Antibody Fv design against a Paracoccus type III secretion protein

Target sequence: MMTSAVPADQTDDLHLLMATAILCGQRGVEAHLLPVFDSWALAYPRDALAGIGRGLYLLGQGDAESAFQTIRHAAENSLTRADQARDVLESLAADLPQYAG

Starting Fv: VH: DVQLQESGPSLVKPSQTLSLTCSVTGDPNKAYVWSWIRKFPGNRLEYMGFVLLSLFPEYNPSLKSRISITRDTSKNQYYLDLNSVTTEDTATYYCANGNLAYWGQGTLVTVSA VL: DIVLTQSPATLSVTPGNSVSLSCRASQSVGSYLHWYQQKSHESPRLLIKYASTLESGIPSRFSGSGSGTDFTLSINSVETEDFGMYFCQQDYDALTTFGGGTKLEIK

Modelled complex:
């Protein structure tokens, strides 16, 4: 379990990272950010951060269907931040019910 | 085409909360990010923040303690609340899409006793 | 915060002449630098995106150049409708910032 190695208490840093993911997605740019999420997922495979981040990137691109799939996978398969992934998924379902299936 | 329209009070007293609405019409197809920007009387523009749908707001750190940007899913409307205003918050307020290509017409808000 | 410094603050020009407006970033923003025009009582209008790409519907007398920290907006043969404020804007990081603006006015 990597609870001490996962920076759960860095809310401002996490918001900045997620805001950057949204912006990169919106610009349609292959961002250097995606390799960061890949590295995070490799280092912390049961932490939902990378899945949430890729999901927000996909929403920035306008790809809600893939965003739902990615975040749902993170919520179902993570030990840390799984509650956060589920909260994001529930909010997306309320906002975009046509993609909740 | 997407069209944006700001609405709200034109005069607010110091210490009150400034509340504005951005109404979005047209087909905002796959545009999930919406922003607020203001222009001060000296022509200085300040980005205030954005919201992704109703779930992820991000704010300018200089405003973070006083600002809230939210969305009403049922009405395709985006809201700005700015608490504890002073005369220094007098500005023209704009809503815009996430990449700032489309802007509303702007609404002048004067903060005065 | 990434600070964008625009110069000059005011630029007086006779219509028909060409001008260049400068925007300097406090750190590299790559090509994530955009230019806006704002005339009196109007909303900002996107002119140039990603340093050099002309937005659809913008006259070809407008052009942009630069990367990293130094950017230029050029207006070839200024027309009377071009007078107003010009702003640069970066979205390289999560906090979008604007330059202080250059006022283009008739000489």
């Amino acid at each position: 379990m990597m609870t001490s190695a996962v920076p759960a208490d860095q809310t401002d840093d996490l918001h900045l990272l997620m805001a950057t993911a949204i912006l990169c997605g919106q610009r349609g740019v292959e961002a250097h950010l995606l390799p960061v999420f890949d590295s995070w997922a490799l280092a912390y495979p049961r932490d939902a951060l990378a899945g949430i981040g890729r999901g927000l990137y996909l929403l920035g691109q306008g790809d809600a269907e893939s965003a739902f799939q990615t975040i749902r996978h993170a919520a179902e398969n993570s030990l840390t931040r799984a509650d956060q992934a589920r909260d994001v998924l529930e909010s997306l379902a309320a906002d975009l019910p046509q993609y909740a299936g | 085409d997407v069209q944006l329209q700001e609405s709200g009070p034109s005069l607010v007293k110091p210490s009150q909360t400034l509340s504005l609405t951005c109404s979005v019409t047209g087909d905002p197809n796959k545009a999930y990010v919406w922003s607020w920007i203001r222009k001060f009387p000296g022509n200085r523009l300040e980005y205030m923040g954005f919201v992704l749908l109703s779930l992820f707001p991000e704010y300018n750190p200089s405003l973070k303690s006083r600002i809230s940007i939210t969305r009403d899913t049922s009405k395709n409307q985006y809201y700005l609340d700015l608490n504890s205003v002073t005369t220094e918050d007098t500005a023209t307020y704009y809503c815009a899409n996430g990449n700032l290509a489309y802007w509303g017409q702007g609404t002048l808000v004067t903060v005065s006793a | 915060d990434i600070v964008l410094t625009q110069s000059p603050a005011t630029l007086s020009v006779t219509p028909g002449n060409s001008v260049s407006l400068s925007c300097r970033a406090s750190q590299s923003v790559g090509s994530y630098l955009h230019w806006y025009q704002q005339k009196s009582h109007e909303s900002p209008r996107l002119l140039i995106k990603y340093a050099s790409t002309l937005e659809s519907g913008i006259p070809s007398r407008f052009s942009g150049s630069g990367s990293g920290t130094d950017f230029t907006l050029s207006i070839n043969s200024v027309e009377t409708e071009d007078f107003g404020m010009y702003f640069c804007q970066q979205d390289y990081d999560a906090l979008t910032t604007f330059g202080g603006g250059t006022k283009l006015e008739i000489k």

The site on this type III secretion protein was mostly helical and drew on three stretches, roughly Asp12 to His32, Leu56 to Ala64 and Val88 to Tyr99. It combined nonpolar side chains with polar ones such as Gln26, Arg27 and Asp95. Target residues carry no prefix here, while H: and L: mark the antibody's heavy and light chains, each numbered sequentially. All structures and outcomes came from predicting and scoring complexes, with nothing measured. Each mutant was made from the template, the best design up to that point.

Mutant 1. H:Ser54Asn, H:Phe56Leu and L:Tyr32Arg were made together. The serine had hydrogen-bonded to Asp95, the phenylalanine had lain against His15, Met18, Ala19, Ile22 and Leu56, and the tyrosine against Arg27. The calculation strongly disfavored the mutant and gave no reliable pose. Lost aromatic packing and a positive charge beside Arg27 were both plausible causes.

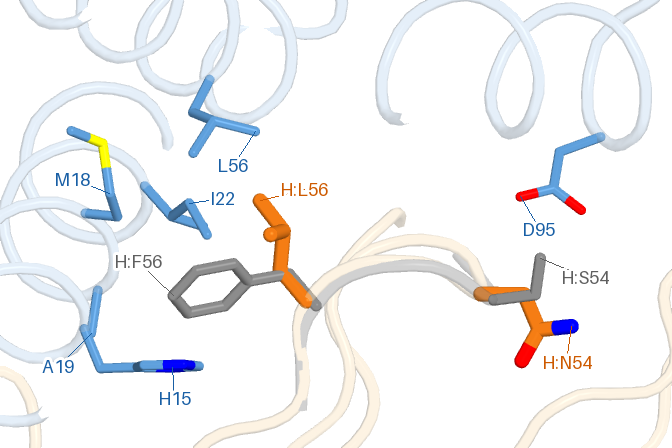
H:Phe56Leu and H:Ser54Asn are laid onto the template's pose near Met18, Ile22 and Asp95, with old side chains gray, new ones orange and target residues blue. Throughout, dashed lines are the polar contacts of just the one model drawn; a bond that most other predictions lack is treated as absent in the text.

Mutant 2. H:Leu53Gly removed a side chain that touched Asp95 and Leu96, and H:Asn99Ser shortened a residue with a backbone hydrogen bond to Gln26. By the model, this mutant was much less likely to bind. Its placement was uncertain, but glycine may have both cost packing and loosened CDR-H2.

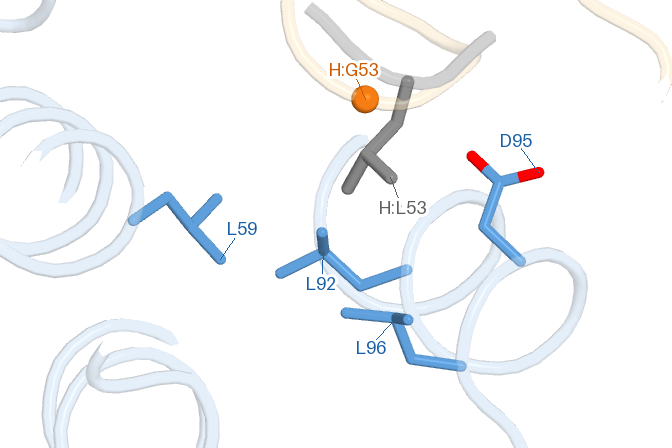
H:Leu53Gly is overlaid on the template's pose beside Leu59, Asp95 and Leu96.

Mutant 3. H:Leu52Arg, H:Leu53Phe and H:Ser54Arg changed consecutive CDR-H2 residues, which between them had contacted Ile22, Leu59, Asp95 and Leu96. The result was far inferior by the score, with no dependable complex. Three larger side chains may have crowded the site, even though arginine could in principle pair with Asp95.

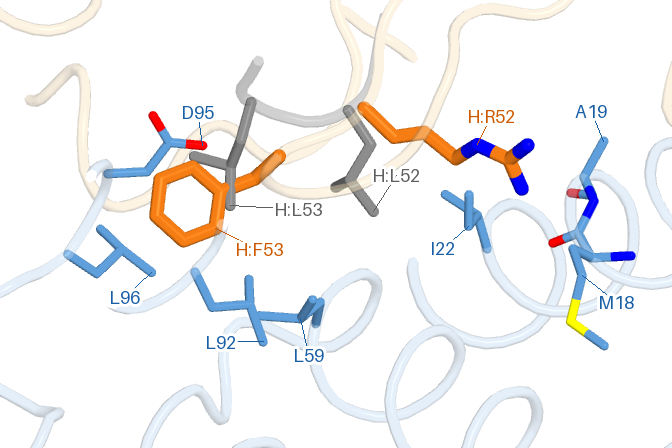
H:Leu52Arg and H:Leu53Phe are shown on the template's pose among Ile22, Leu59, Asp95 and Leu96.

Mutant 4. The light chain received L:Gly30Ser, L:Tyr92Arg and L:Ala94Phe. The glycine had no consistent contact, the tyrosine grazed Arg27, and the alanine just reached Leu16, Ala19 and Leu23. The calculation favored this mutant, which became the template. L:Phe94 rested on Leu16 and Ala19, L:Arg92 made a backbone hydrogen bond with Arg27, and L:Ser30 stayed out of contact. Fuller coverage of the nonpolar helix face and the new bond could each have helped.

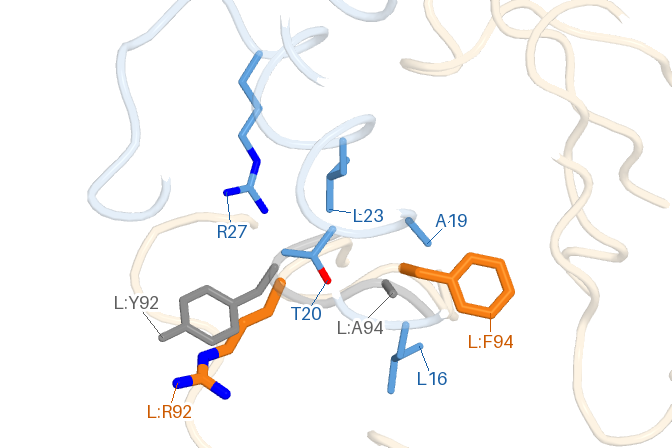
L:Ala94Phe and L:Tyr92Arg appear with Leu16, Ala19, Leu23 and Arg27.

Mutant 5. H:Pro28Ser altered a residue without steady contact, and H:Asn99Gln lengthened one that by now only brushed Gln26. The pair was superior by the score, and both were carried forward. H:Gln99 lay against Gln26 and hydrogen-bonded to its backbone, probably thanks to the extra methylene. H:Ser28 gained no contact, though it may have affected loop shape.

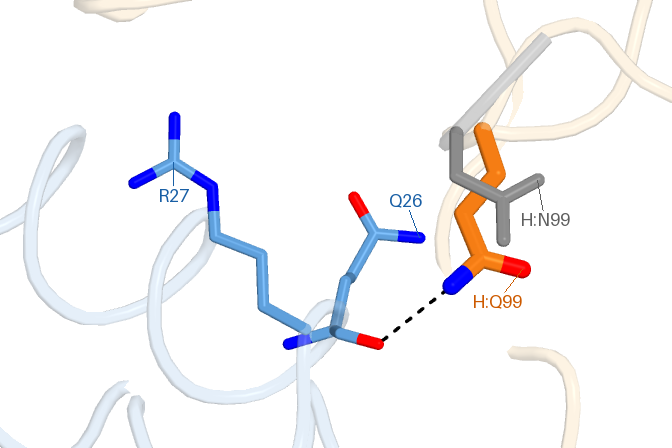
H:Asn99Gln is shown beside Gln26 and Arg27.

Mutant 6. H:Tyr32Leu replaced a ring covering Leu59, Gly62, Ala64 and Leu96, while H:Phe56His replaced the one on the patch around Met18 and Ile22. The model made binding far less likely and settled on no convincing pose. Leucine's smaller surface and histidine's polarity may have suited these largely nonpolar patches poorly.

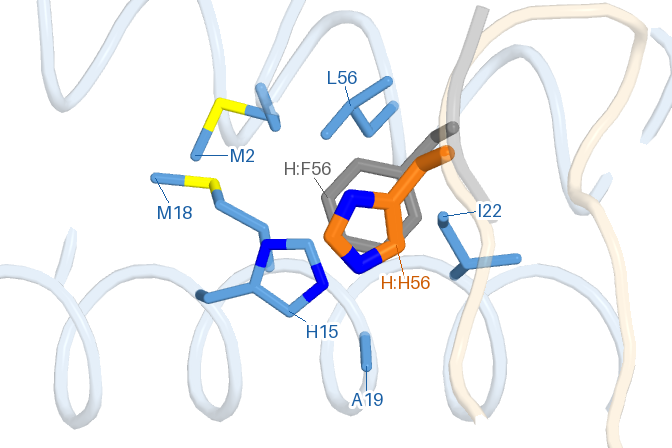
H:Phe56His is laid onto the template's pose near His15, Met18, Ile22 and Leu56.

Mutant 7. H:Phe50Leu and H:Leu52Phe were combined with L:Asp91Phe. The heavy-chain residues had shared Ile22 and touched Ala19 and Leu59 respectively, and the aspartate had formed a salt bridge and a backbone hydrogen bond with Arg27. The combination was heavily disfavored by the calculation. No trustworthy pose emerged, but depriving Arg27 of its countercharge was one likely cost.

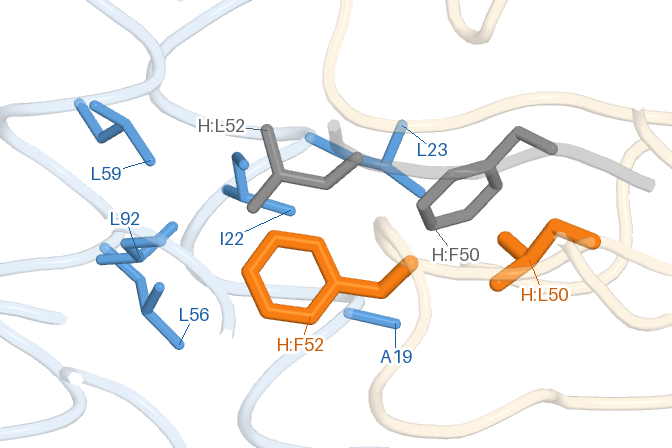
H:Leu52Phe and H:Phe50Leu are drawn with Ala19, Ile22, Leu23 and Leu59.

Mutant 8. The substitutions were H:Trp34Leu, H:Leu52Asn and L:Glu55Leu. Only H:Leu52 had steadily touched the target, at Ile22 and Leu59. This mutant was more likely to bind, by the model, and became the template. H:Asn52 hydrogen-bonded to the Gln26 backbone, and the pose shifted. H:Val33 moved from Gln26 to Arg27, H:Tyr47 joined it there, H:Phe50 left Ala19 for Gln26, and H:Lys30 lost Gly62. The new amide may have anchored a pose that enclosed Arg27 better, although the two new leucines, both out of contact, could have acted indirectly.

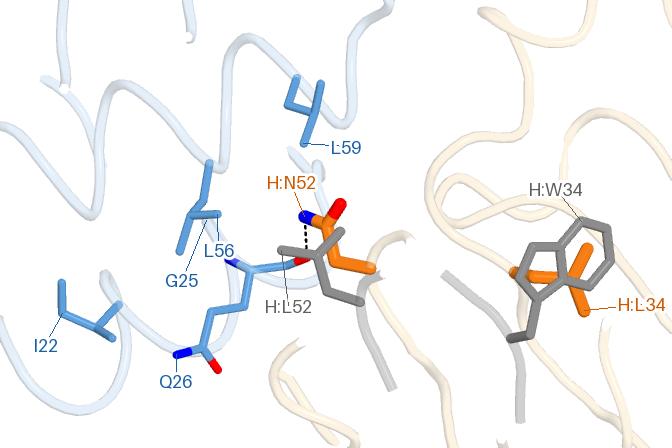
H:Leu52Asn and H:Trp34Leu are shown with Ile22, Gly25, Gln26 and Leu59.

Mutant 9. Two reversions, H:Asn52Leu and H:Gln99Asn, accompanied L:Leu55Val at a noncontacting position. H:Asn52 had bonded to the backbone of Gln26, and H:Gln99 to that of Gly28 and Gly60. By the score, the mutant was far inferior. H:Leu52 returned to Ile22 and Leu59, H:Asn99 bonded to the Gln26 backbone, and H:Val33 and H:Tyr47 left Arg27. The pose appeared to slide back once the template's bonds were gone.

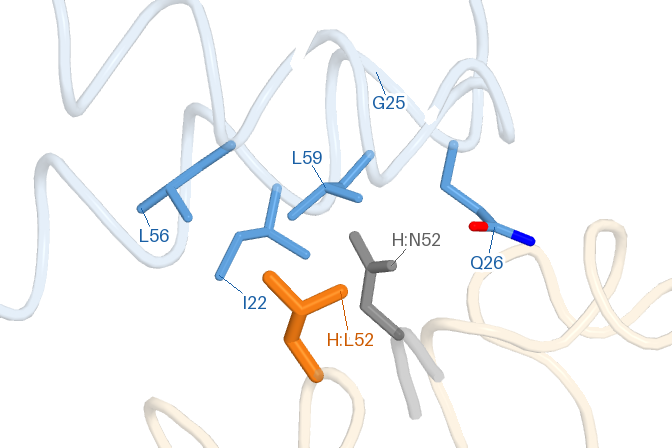
H:Asn52Leu is drawn among Ile22, Gln26 and Leu59.

Mutant 10. H:Asn29Leu, H:Tyr32Phe and H:Asn52Leu changed, respectively, a residue grazing Gly62, the ring over Leu59 and Leu96, and the partner of the Gln26 backbone. The calculation strongly disfavored them and could not place the antibody with confidence. All three removed hydrogen-bonding groups, but only H:Asn52 had such a bond to the target, making it the leading suspect.

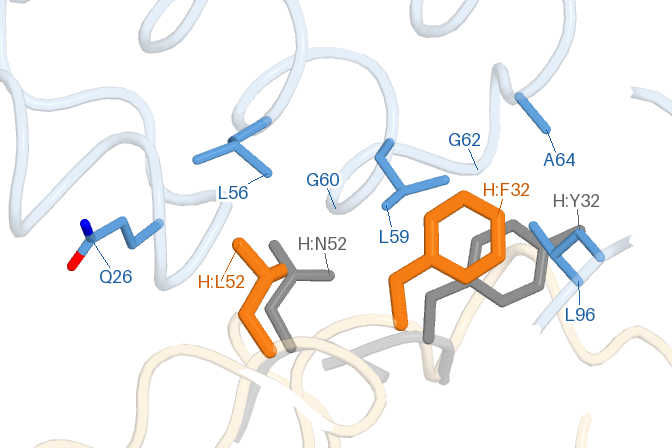
H:Tyr32Phe and H:Asn52Leu are overlaid on the template's pose near Gln26, Leu59, Gly62 and Leu96.

Mutant 11. H:Asn52Leu was joined by H:Phe56His and L:Thr96Pro. Alongside the asparagine's bond to Gln26, the phenylalanine had contacted Gln26, Leu56 and Val88, and the threonine Arg27. Binding became much less likely, by the model. H:Leu52 settled on Ile22 and Leu59, H:His56 moved to Met18 and Ile22, and L:Pro96 lost contact. The shifted pose again stripped packing from Arg27, which probably contributed.

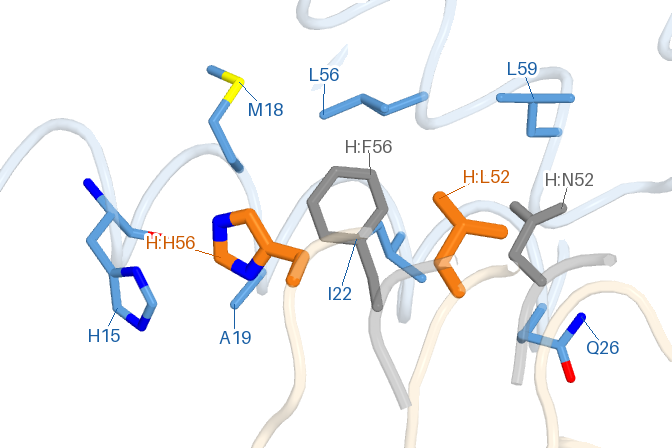
H:Phe56His and H:Asn52Leu appear with Met18, Ile22, Gln26 and Leu59.

Mutant 12. H:Tyr32Leu, H:Leu53Val and L:Tyr50Phe each trimmed a side chain. H:Tyr32 had spanned Leu59, Gly62, Ala64 and Leu96, H:Leu53 had met Leu59, Asp95 and Leu96, and L:Tyr50 had leaned on Glu30. The mutant was inferior by the score. H:Leu32 kept only Leu59 and Leu96, H:Val53 only Asp95, and L:Phe50 scarcely reached Glu30. A new hydrogen bond from H:Asn29 to Tyr99 apparently did not offset the thinner packing.

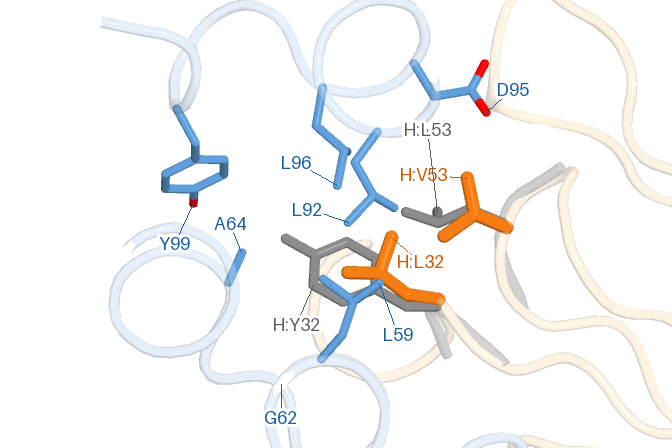
H:Tyr32Leu and H:Leu53Val are shown against Leu59, Asp95, Leu96 and Tyr99.

Mutant 13. H:Asn52Leu and L:Thr96Pro were made as a pair, replacing partners of Gln26 and Arg27. They were sharply disfavored by the calculation. H:Leu52 again took Ile22 and Leu59, L:Pro96 only skimmed Arg27, and H:Val33 and H:Tyr47 lost that arginine as the pose shifted. The shift therefore did not require a change at H:Phe56, and its recurrence pointed toward H:Leu52.

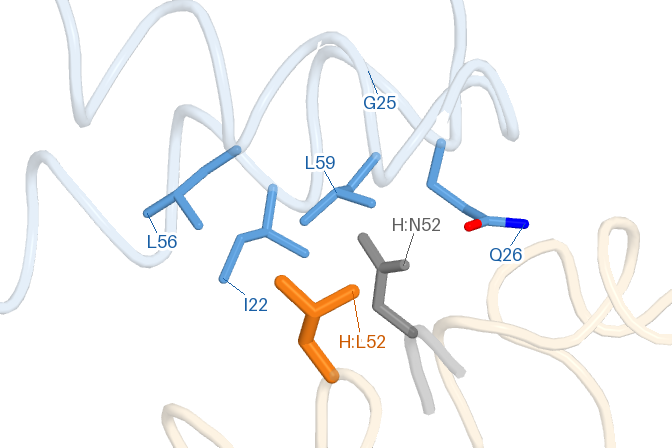
H:Asn52Leu is shown near Ile22, Gly25, Gln26 and Leu59.

Mutant 14. This mutant carried H:Tyr32Phe, H:Phe50Val and H:Ser54Ala. The tyrosine had covered the Leu59 patch, the phenylalanine had lain across Gln26 and Arg27, and the serine had bonded to Asp95. The model rated it far less likely to bind. H:Phe32 kept the tyrosine's contacts, but H:Val50 lost Gln26 and H:Ala54 lost the Asp95 bonds. H:Leu53 also left Leu59, and H:Leu55 left Ser91 and Leu92, suggesting that CDR-H2 had come unseated.

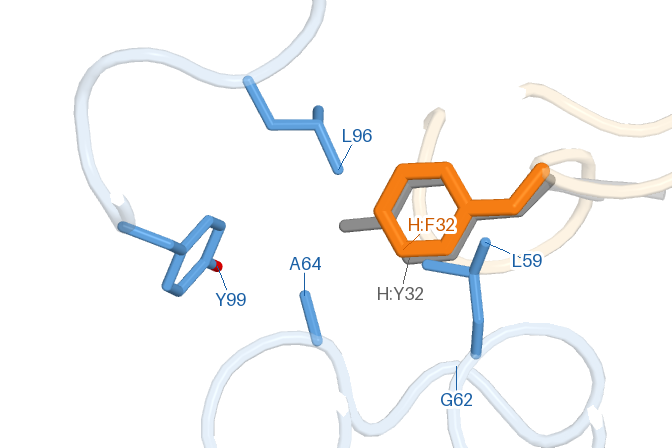
H:Tyr32Phe is drawn with Leu59, Gly62, Ala64 and Leu96.

Mutant 15. H:Asn52Leu, at the Gln26 bond, came with L:Arg92Asp and L:Thr96Phe. The arginine had lightly touched Cys24 and Ala31, and the threonine had rested on Arg27. This set proved far inferior by the score. L:Asp92 made a backbone hydrogen bond with Arg27, L:Phe96 met Leu23, and H:Leu52 returned to Ile22 and Leu59. Leucine's preference for that nonpolar spot may again have drawn H:Val33 and H:Tyr47 off Arg27.

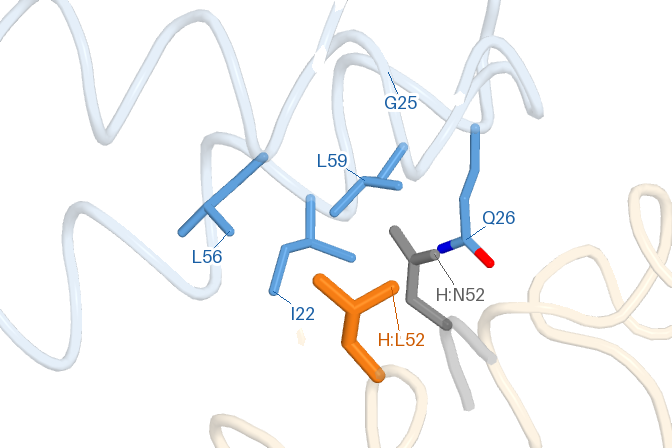
H:Asn52Leu appears beside Ile22, Gln26, Leu56 and Leu59.

Mutant 16. The heavy chain took H:Leu53Pro, H:Phe56Trp and H:Leu100His. H:Leu53 had contacted Leu59, Asp95 and Leu96, H:Phe56 had met Gln26, Leu56 and Val88, and H:Leu100 had grazed Arg27. The calculation disfavored the mutant by a wide margin. All three new residues made only glancing contacts, H:Tyr47 lost Arg27, and H:Tyr32 traded Gly62 and Ala64 for Leu92 and Asp95. Proline may have distorted the loop, and tryptophan may have been too bulky.

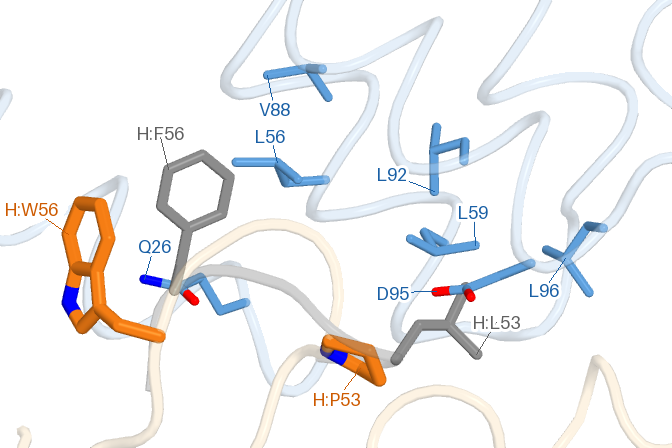
H:Leu53Pro and H:Phe56Trp are shown among Gln26, Leu56, Val88 and Asp95.

Mutant 17. H:Tyr32Asp and L:Phe94Leu replaced two aromatics. The first had covered the Leu59 patch, and the second had sat on Leu23 and Cys24 with a backbone hydrogen bond to Arg27. By the model, binding was much less likely, and no pose was credible. A carboxylate facing nonpolar residues would be costly to desolvate, and the leucine may have covered less of the helix.

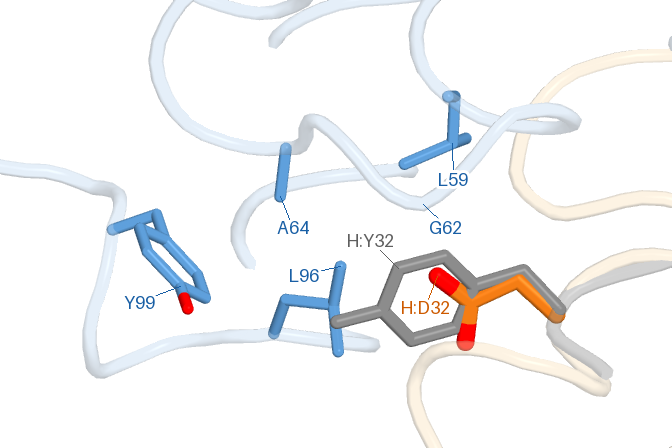
H:Tyr32Asp is laid onto the template's pose near Leu59, Gly62, Ala64 and Leu96.

Mutant 18. H:Phe50Leu, L:Tyr50Ile and L:Asp93Asn were combined. The phenylalanine had lain on Gln26 and Arg27, the tyrosine on Glu30, and the aspartate had just reached Thr20, Cys24 and Arg27. The mutant was greatly inferior by the score. With no reliable pose, contacts could not explain this, though losing flat rings and a negative charge near Arg27 may have mattered.

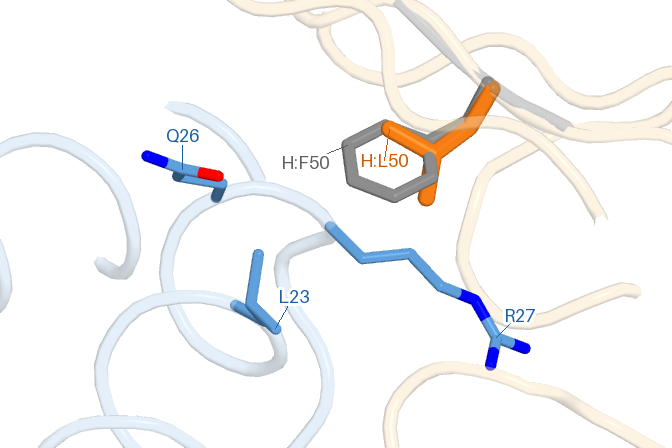
H:Phe50Leu is overlaid on the template's pose with Leu23, Gln26 and Arg27.

The best design was mutant 8, far superior to the start by the score and with a confidently predicted interface. It carried H:Pro28Ser, H:Trp34Leu, H:Leu52Asn, H:Asn99Gln, L:Gly30Ser, L:Glu55Leu, L:Tyr92Arg and L:Ala94Phe.

Final Fv: VH: DVQLQESGPSLVKPSQTLSLTCSVTGDSNKAYVLSWIRKFPGNRLEYMGFVNLSLFPEYNPSLKSRISITRDTSKNQYYLDLNSVTTEDTATYYCANGQLAYWGQGTLVTVSA VL: DIVLTQSPATLSVTPGNSVSLSCRASQSVSSYLHWYQQKSHESPRLLIKYASTLLSGIPSRFSGSGSGTDFTLSINSVETEDFGMYFCQQDRDFLTTFGGGTKLEIK

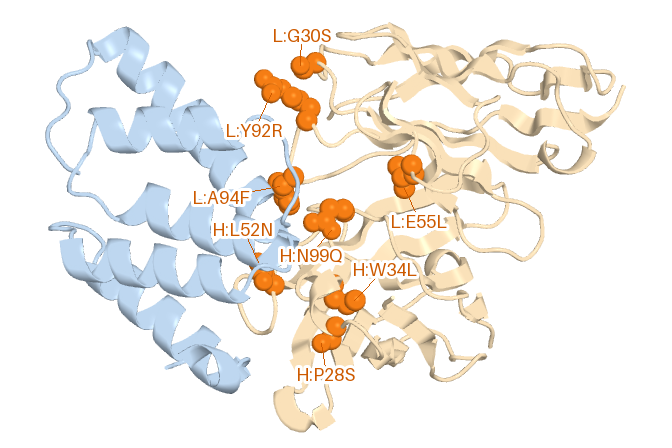
The whole final complex is shown with the target pale blue, the antibody pale orange and the side chains that differ from the start as orange spheres.

The predictions favored a binder that surrounded Arg27, with an acidic partner at L:Asp91 and packing from H:Val33, H:Tyr47, H:Phe50 and L:Thr96. They also favored amides able to reach the target's backbone, H:Asn52 at Gln26 and H:Gln99 at Gly28 and Gly60. Asp95 was held by the small hydroxyl residues H:Ser54 and H:Thr73 and by a salt bridge from H:Arg71. Aromatics and leucines covered the rest: H:Tyr32 and H:Leu53 on Leu59 and Leu96, H:Leu55 on Leu92, H:Phe56 on Leu56 and Val88, L:Phe94 on Leu23 and Cys24, and L:Tyr32 and L:Tyr50 on Glu30.

Because substitutions always came in groups, each positional preference remained an inference. The most consistent warning was against returning H:Asn52 to leucine, which added local nonpolar contact in every resolved pose yet always accompanied much poorer predicted binding. The predictions also disfavored mutants that shrank the contacting aromatics or made them more polar, replaced H:Leu53 or H:Ser54, added bulk to CDR-H2, or removed the charge facing Arg27.